# Tuning a nanobody against an Anaerotignum metallopeptidase family protein

The target was a metallopeptidase family protein from an unclassified Anaerotignum.

Target sequence: MISMEEFEILADQVANEIPSVFYNGLNGGIRLKEEERLHPLSREKAPVYILGLYIKDEFLGCRIELYYGSFAKVCRNFVKERMIKEIRDVLRHEFQHHVEIMCGNIDLILEDEKELKKIEKRRRRNM

Starting nanobody, numbered sequentially along the chain: QVQLQESGGGLVQPGGSLRLSCAASGSTISSSFVGWYRQAPGKQREPVAISFNEGIGIYAEPVKGRFTISRDNAQNKVYLQMNSLKPEDTAVYYCWLFNFDRGKQSWGQGTQVTVSS

Structure prediction before any mutation:
């Protein structure tokens, strides 16, 4: 398993590949957390680890969190190149949530409350 | 190799319309962010419209309500409908694609749009 320090380097590399326009409105940025995070529906015999999460906070803003402890459980045998691909997959998913919310704030004023609830529901379901 | 080919640029009078088209090859657009940037004389290239999937687009503030991005995933094409054109829309317009799976951007060669009397 790669260390937290190596994970930070790889996550930084992937984050730098993402065009700056996708960071618009992501004022909390991408935060790396050392802990693992279990899905609320996890069971002791079948834990479900959350690798990344998109968080919208009305007061603190929007951010993405990545959980190294969860990667360490799910991806412990990944070599560097496979870990990079997994981080890309996770960030793509969380940036999909961010883009959907930003589109709702900009383009869907008549349906904004309804669409935001759908986006939040997808976020909770998808990690 | 991803290749992007723009078409539909030209000279148009203020208040007019143009429809830009971008044909993609070497990658499917269905799994990519696609869009349009522009570069006016003496300015930096800036995003105009970006589509994440069918029906969802992000627009730069100056073009909201006038421009509409769309995509045809089956034909691997991206479109920009530009209405109510203004002289300040004069620029080279670039088709753009970002492939998350590879972490890579691709650019077209650009098409000139000129809005002038």

The structures and binding effects described here, however plausible, were computed rather than measured.

## Trial 1: G57T

After G57T in CDR2, the binder was predicted to bind tighter. Thr57 only grazed the target's Cys103, as Gly57 had, but the pose shifted and the binder's Trp96 lost its packing on the target's Phe22. These contacts did not explain the gain, although replacing a flexible glycine may have steadied the backbone. This variant became the template, the design on which further mutations were made.

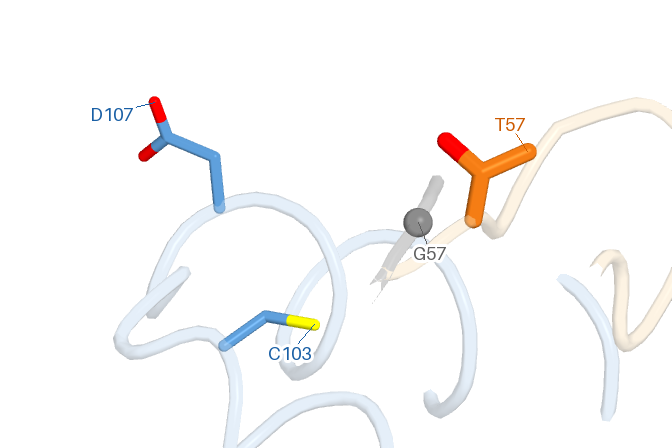
G57T near the target's Cys103 and Asp107, with the old side chain in gray, the new one in orange and target residues in blue. These views use one predicted model apiece and draw its polar contacts as dashes; the text counts only contacts that most of the models share.

## Trial 2: F33W

In simulations of the complex, the F33W variant was predicted to bind less favorably than the template. Phe33 in CDR1 had rested against the target's Phe22, whereas the tryptophan variant could not be placed reliably. The larger ring may have lacked room in these surroundings, and Phe33 stayed.

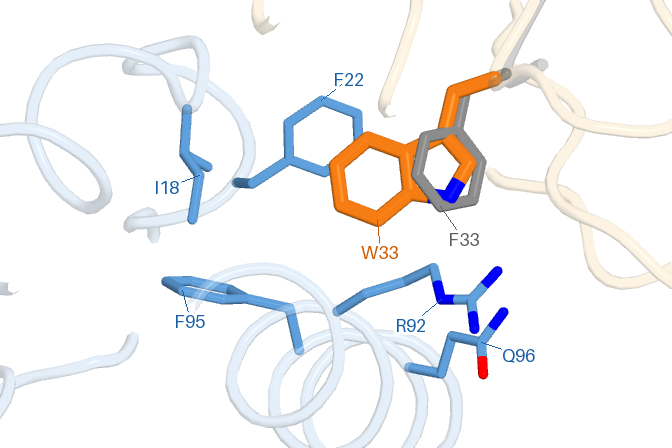
F33W with the target's Ile18, Phe22, Arg92, Phe95 and Gln96.

## Trial 3: F100Y

The prediction was that F100Y weakened binding greatly. Phe100 in CDR3 had packed against the target's Ile18, Arg88 and Arg92, and with tyrosine no dependable pose emerged. Arginine is charged at its tip, but its long carbon stem suits a nonpolar ring. The added hydroxyl may have been crowded or buried without a partner. The template kept Phe100.

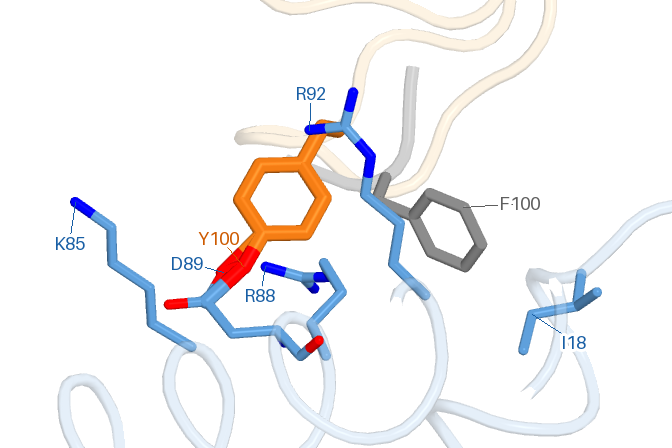
F100Y with the target's Ile18, Lys85, Arg88, Asp89 and Arg92.

## Trial 4: G103S

Predicted binding after G103S was about unchanged. Gly103 in CDR3 had only brushed the target's Glu17, while serine packed against it and hydrogen-bonded to both it and the target's Arg88. Such bonds replace bonds to water, which may be why they brought no clear benefit. The mutation was not kept.

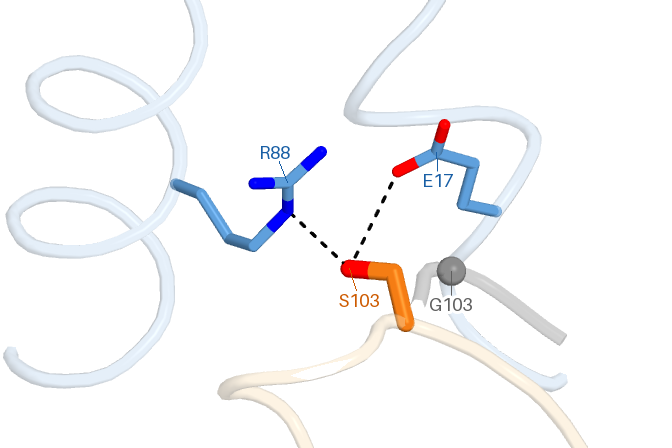
G103S beside the target's Glu17 and Arg88.

## Trial 5: I56H and F100Y

After I56H and F100Y, the binder was expected to bind far more loosely. Ile56 in CDR2 had lain against the target's Glu100, and the binder's Phe100 against Ile18, Arg88 and Arg92, but the variant had no trustworthy pose. Since F100Y alone had already been very damaging, the histidine's effect could not be judged. Both were discarded.

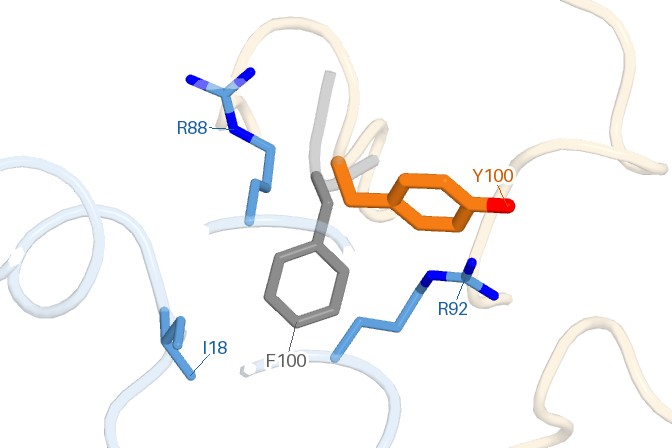
The F100Y mutation of this pair, with the target's Ile18, Arg88 and Arg92.

## Trial 6: F52S

In the modelled complex, the F52S variant was predicted to bind about as favorably as the template. Phe52 in CDR2 had packed on the target's Phe22 and Val99, whereas serine made no lasting contact. Elsewhere, the binder's Trp96 regained Phe22, and its Glu54 came near the like-charged Glu100 of the target. Either these changes offset one another or the ring had been contributing little. The template stood.

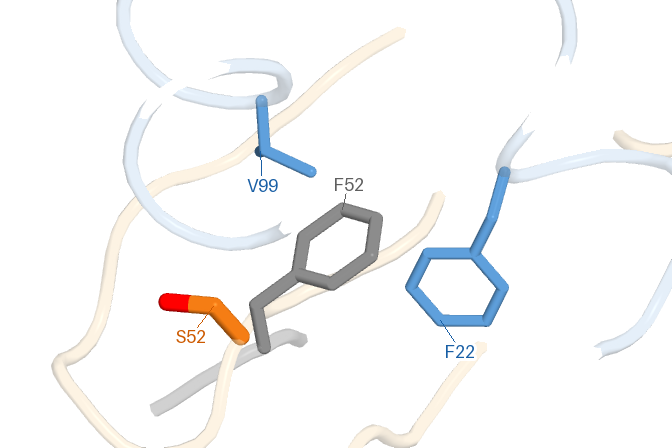
F52S with the target's Phe22 and Val99.

## Trial 7: F52W and F100I

The computed verdict was that F52W with F100I weakened binding sharply. One mutation enlarged the ring facing the target's Phe22 and Val99, and the other removed the ring facing its Ile18, Arg88 and Arg92. No convincing pose resulted. Crowding, the loss of a flat packing surface or both could have been responsible, and neither mutation was retained.

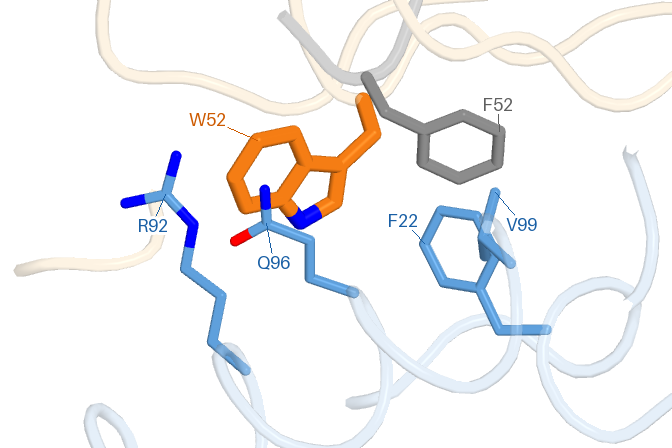
The F52W mutation of this pair, with the target's Phe22, Arg92, Gln96 and Val99.

## Trial 8: S31Y

Binding after S31Y was essentially unchanged, as computed. Neither serine nor tyrosine at this CDR1 position touched the target consistently, so the extra bulk apparently went unused. A salt bridge appeared between the binder's Asp101 and the target's Arg92 without evident benefit, and Ser31 remained.

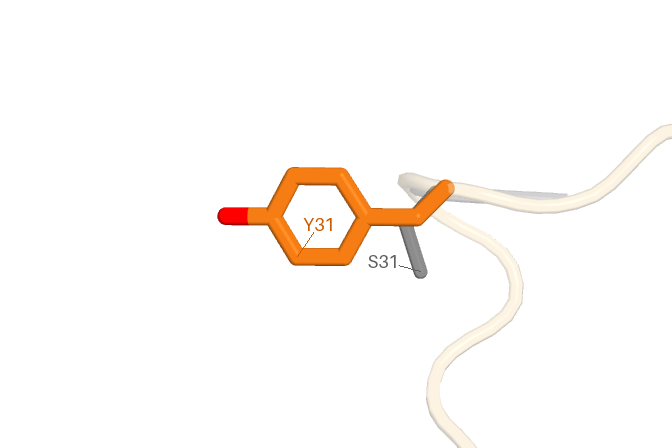
S31Y, with the old binder laid onto the new pose and no target residue near enough to draw.

## Trial 9: F52L and I56L

After F52L and I56L, the binder was predicted to bind tighter. Leu52 kept the contacts with the target's Phe22 and Val99 and added Gln96, while Leu56 kept the target's Glu100 and added Gln96 and Val99. The binder's Phe33 also reached Gln96, and its Ile58 settled on Phe22 and Val99. In CDR3, Phe98 lost the target's Phe22 and Gln105 lost its Pro19.

Leucine may have fitted this helical surface more closely than a rigid ring or an isoleucine, which branches near the backbone. The trial did not separate the mutations, and both entered the template.

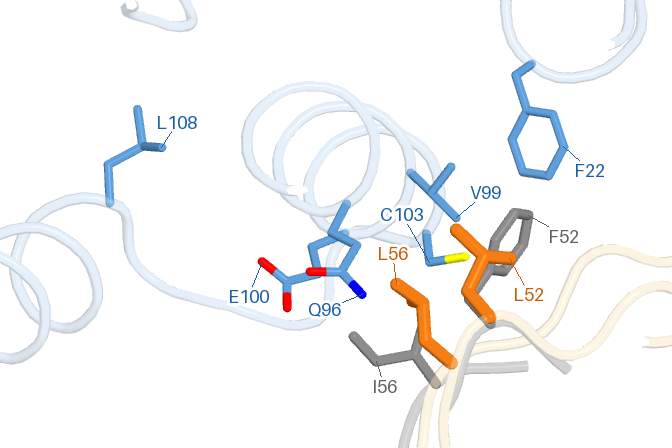
F52L and I56L with the target's Phe22, Gln96, Val99, Glu100, Cys103 and Leu108.

## Trial 10: L52A and G103R

In simulations, the variant with L52A and G103R was predicted to bind much less favorably than the template. Leu52 had packed on the target's Phe22, Gln96 and Val99, and Gly103 had skimmed its Glu17 and Arg88. The new pose was too uncertain to read. Alanine may have left a gap, or the arginine may have been repelled by Arg88. Both were dropped.

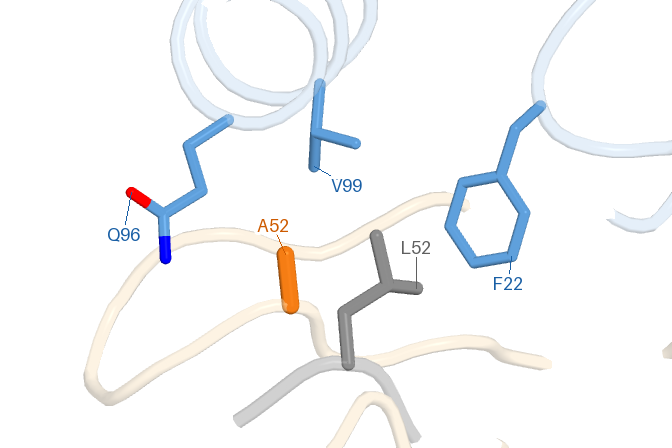
The L52A mutation of this pair, with the target's Phe22, Gln96 and Val99.

## Trial 11: S31G and I58V

The expectation from modelling was that S31G with I58V weakened binding. In this template, the backbone of Ser31 hydrogen-bonded to the target's Arg92, which glycine scarcely touched. The shorter Val58 in CDR2 held the target's Val99 but lost Phe22. The pose also shifted, and the binder's Phe100 lost a backbone hydrogen bond to the target's Arg88. Either mutation could have contributed, and neither was kept.

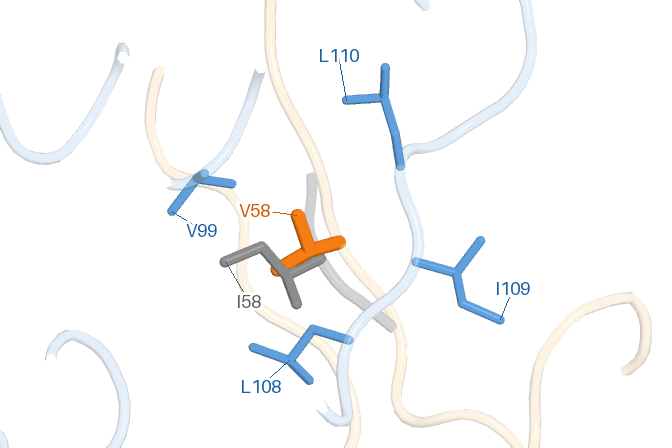
I58V with the target's Val99, Leu108, Ile109 and Leu110, with the old binder laid onto the new pose.

## Trial 12: L52Q and F100D

Predicted binding after L52Q and F100D was greatly reduced. Both mutations put polar groups where nonpolar side chains had packed, Leu52 on the target's Phe22, Gln96 and Val99, and Phe100 on its Arg88 and Arg92. Aspartate might seem a natural partner for arginines, yet the variant found no reliable pose. The blame could not be divided, and the template was unchanged.

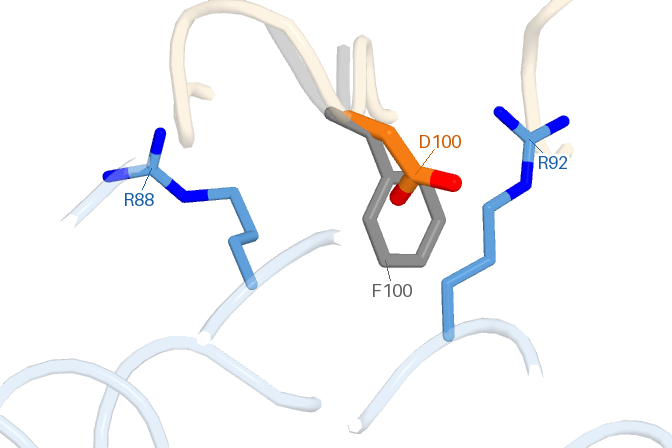
F100D with the target's Arg88 and Arg92, with the variant laid onto the earlier design's pose.

## Trial 13: F33W

After F33W on the current template, the binder was predicted to bind far tighter. Phe33 had packed on the target's Phe22, Arg92 and Gln96. Trp33 kept these, extended to Ile18 and Phe95, and hydrogen-bonded to Gln96, consistent with a broader ring that carries an NH donor.

The same mutation had been unfavorable in trial 2, and the two templates differed only by F52L and I56L. Those leucines plausibly made room for the tryptophan, which now joined the template.

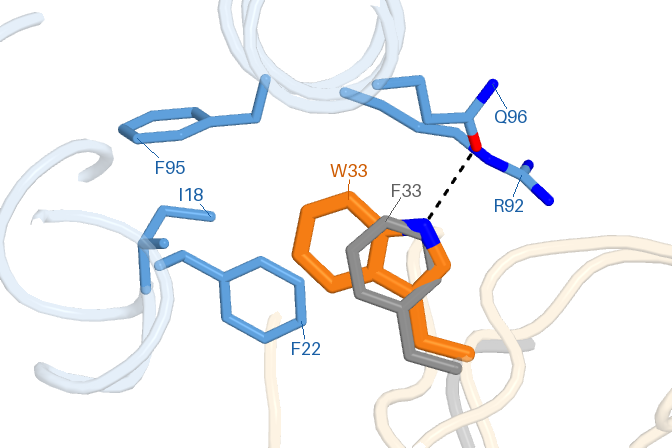
F33W among the target's Ile18, Phe22, Arg92, Phe95 and Gln96.

## Trial 14: S32Y

In the modelled complex, the S32Y variant was predicted to bind less favorably than the template. Serine and tyrosine both made only glancing contact with the target's Arg92, so the contacts offered no explanation. Ser32 stayed in CDR1.

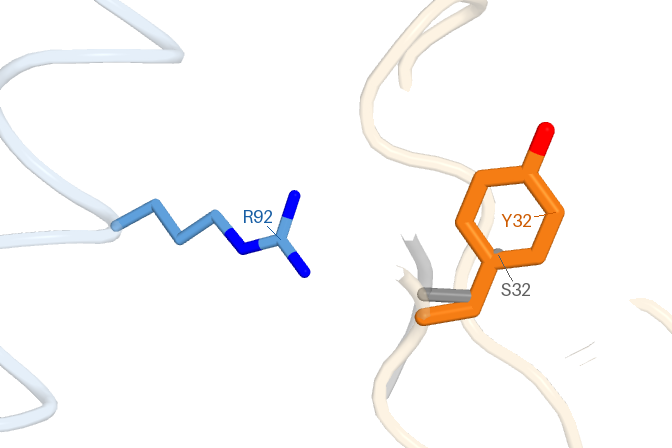
S32Y beside the target's Arg92.

## Trial 15: I50L and R102T

The prediction was that I50L with R102T strengthened binding. Leu50 in CDR2 lay against the target's Phe22, as isoleucine had. In CDR3, Arg102 had lightly touched the target's Arg88, and threonine brushed both Arg88 and Glu17. A better fit on Phe22 or less positive charge near Arg88 could have helped, but the contacts changed too little to tell. Both mutations were carried forward.

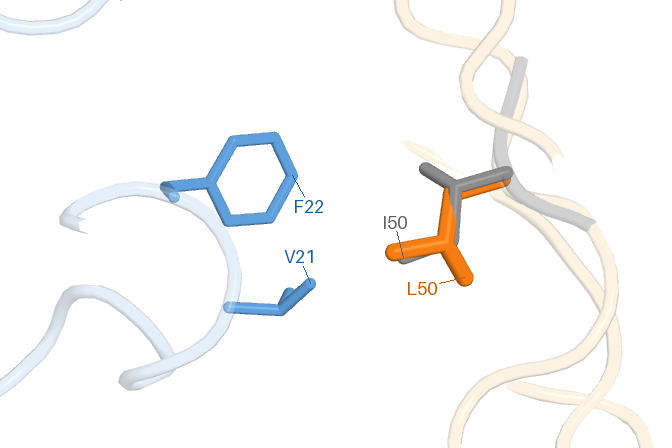
The I50L mutation of this pair, with the target's Val21 and Phe22.

## Trial 16: L52F

Computed binding after L52F was sharply reduced. Phenylalanine met the same target residues as leucine, Phe22, Gln96 and Val99, but the binder's Ile58 lost its hold on Phe22. The ring may have crowded a patch now shared with the binder's Trp33, a reminder that the same partners need not mean the same fit. Leu52 was retained.

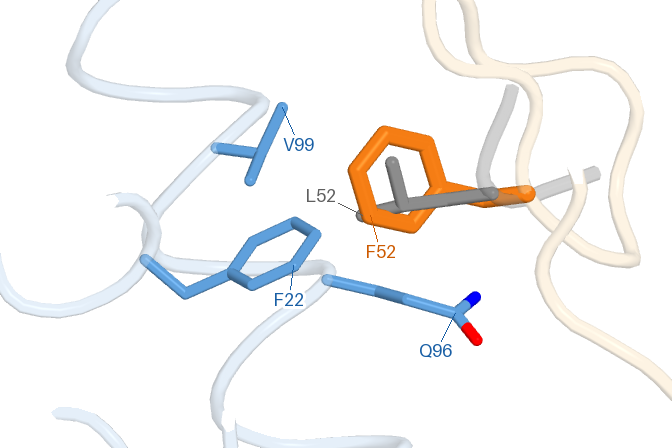
L52F with the target's Phe22, Gln96 and Val99.

## Trial 17: L56Y

After L56Y, the binder was expected to bind much more loosely. Tyr56 still packed on the target's Gln96 and Glu100 and gained a hydrogen bond to Glu100, but it gave up Val99. The binder's Asn53 formed a hydrogen bond to Gln96, while its Trp33 lost both packing and hydrogen bonding there. The new polar contacts apparently could not repay these losses, and Leu56 stayed.

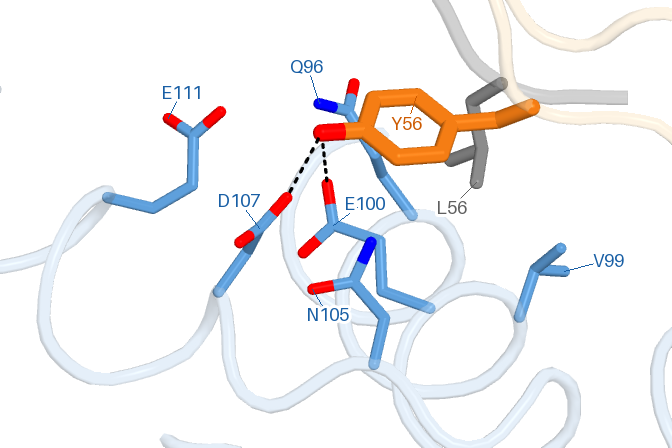
L56Y with the target's Gln96, Val99, Glu100, Asn105, Asp107 and Glu111.

## The final design and what the target wants

The best design came from trial 15 and carried F33W, I50L, F52L, I56L, G57T and R102T. It was predicted to bind far better than the starting nanobody, with a confidently modelled interface.

Final sequence: QVQLQESGGGLVQPGGSLRLSCAASGSTISSSWVGWYRQAPGKQREPVALSLNEGLTIYAEPVKGRFTISRDNAQNKVYLQMNSLKPEDTAVYYCWLFNFDTGKQSWGQGTQVTVSS

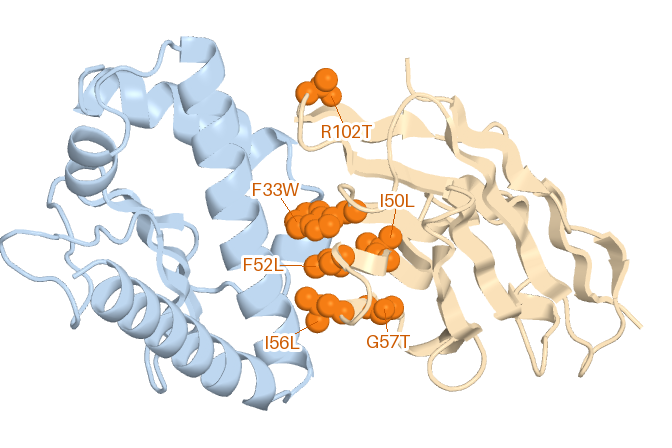
The whole final complex, with the target in pale blue, the binder in pale orange and side chains that differ from the start as orange spheres.

The predictions favored close nonpolar packing around the target's Phe22 and the helical face bearing Arg92, Phe95, Gln96 and Val99. On the binder, that meant leucines at 52 and 56 and, once those were present, tryptophan at 33. Leu50 and Ile58 completed this cluster, though neither was tested alone. Threonine was preferred to glycine at 57 for unclear reasons.

In CDR3, the predictions favored keeping Phe100 against the target's Arg88 and Arg92. The binder's Trp96 and Phe98 covered the area around the target's Pro19, its framework Pro47 met Val21, and its Asp101 formed a salt bridge with Lys85, but these positions were never varied.

The predictions argued against aromatic rings at binder positions 52 or 56 alongside Trp33, and against tyrosine at 32 or 100. Added hydrogen bonds did not by themselves improve predicted binding. The most favored side chains fitted both the target surface and their own neighbors on the binder.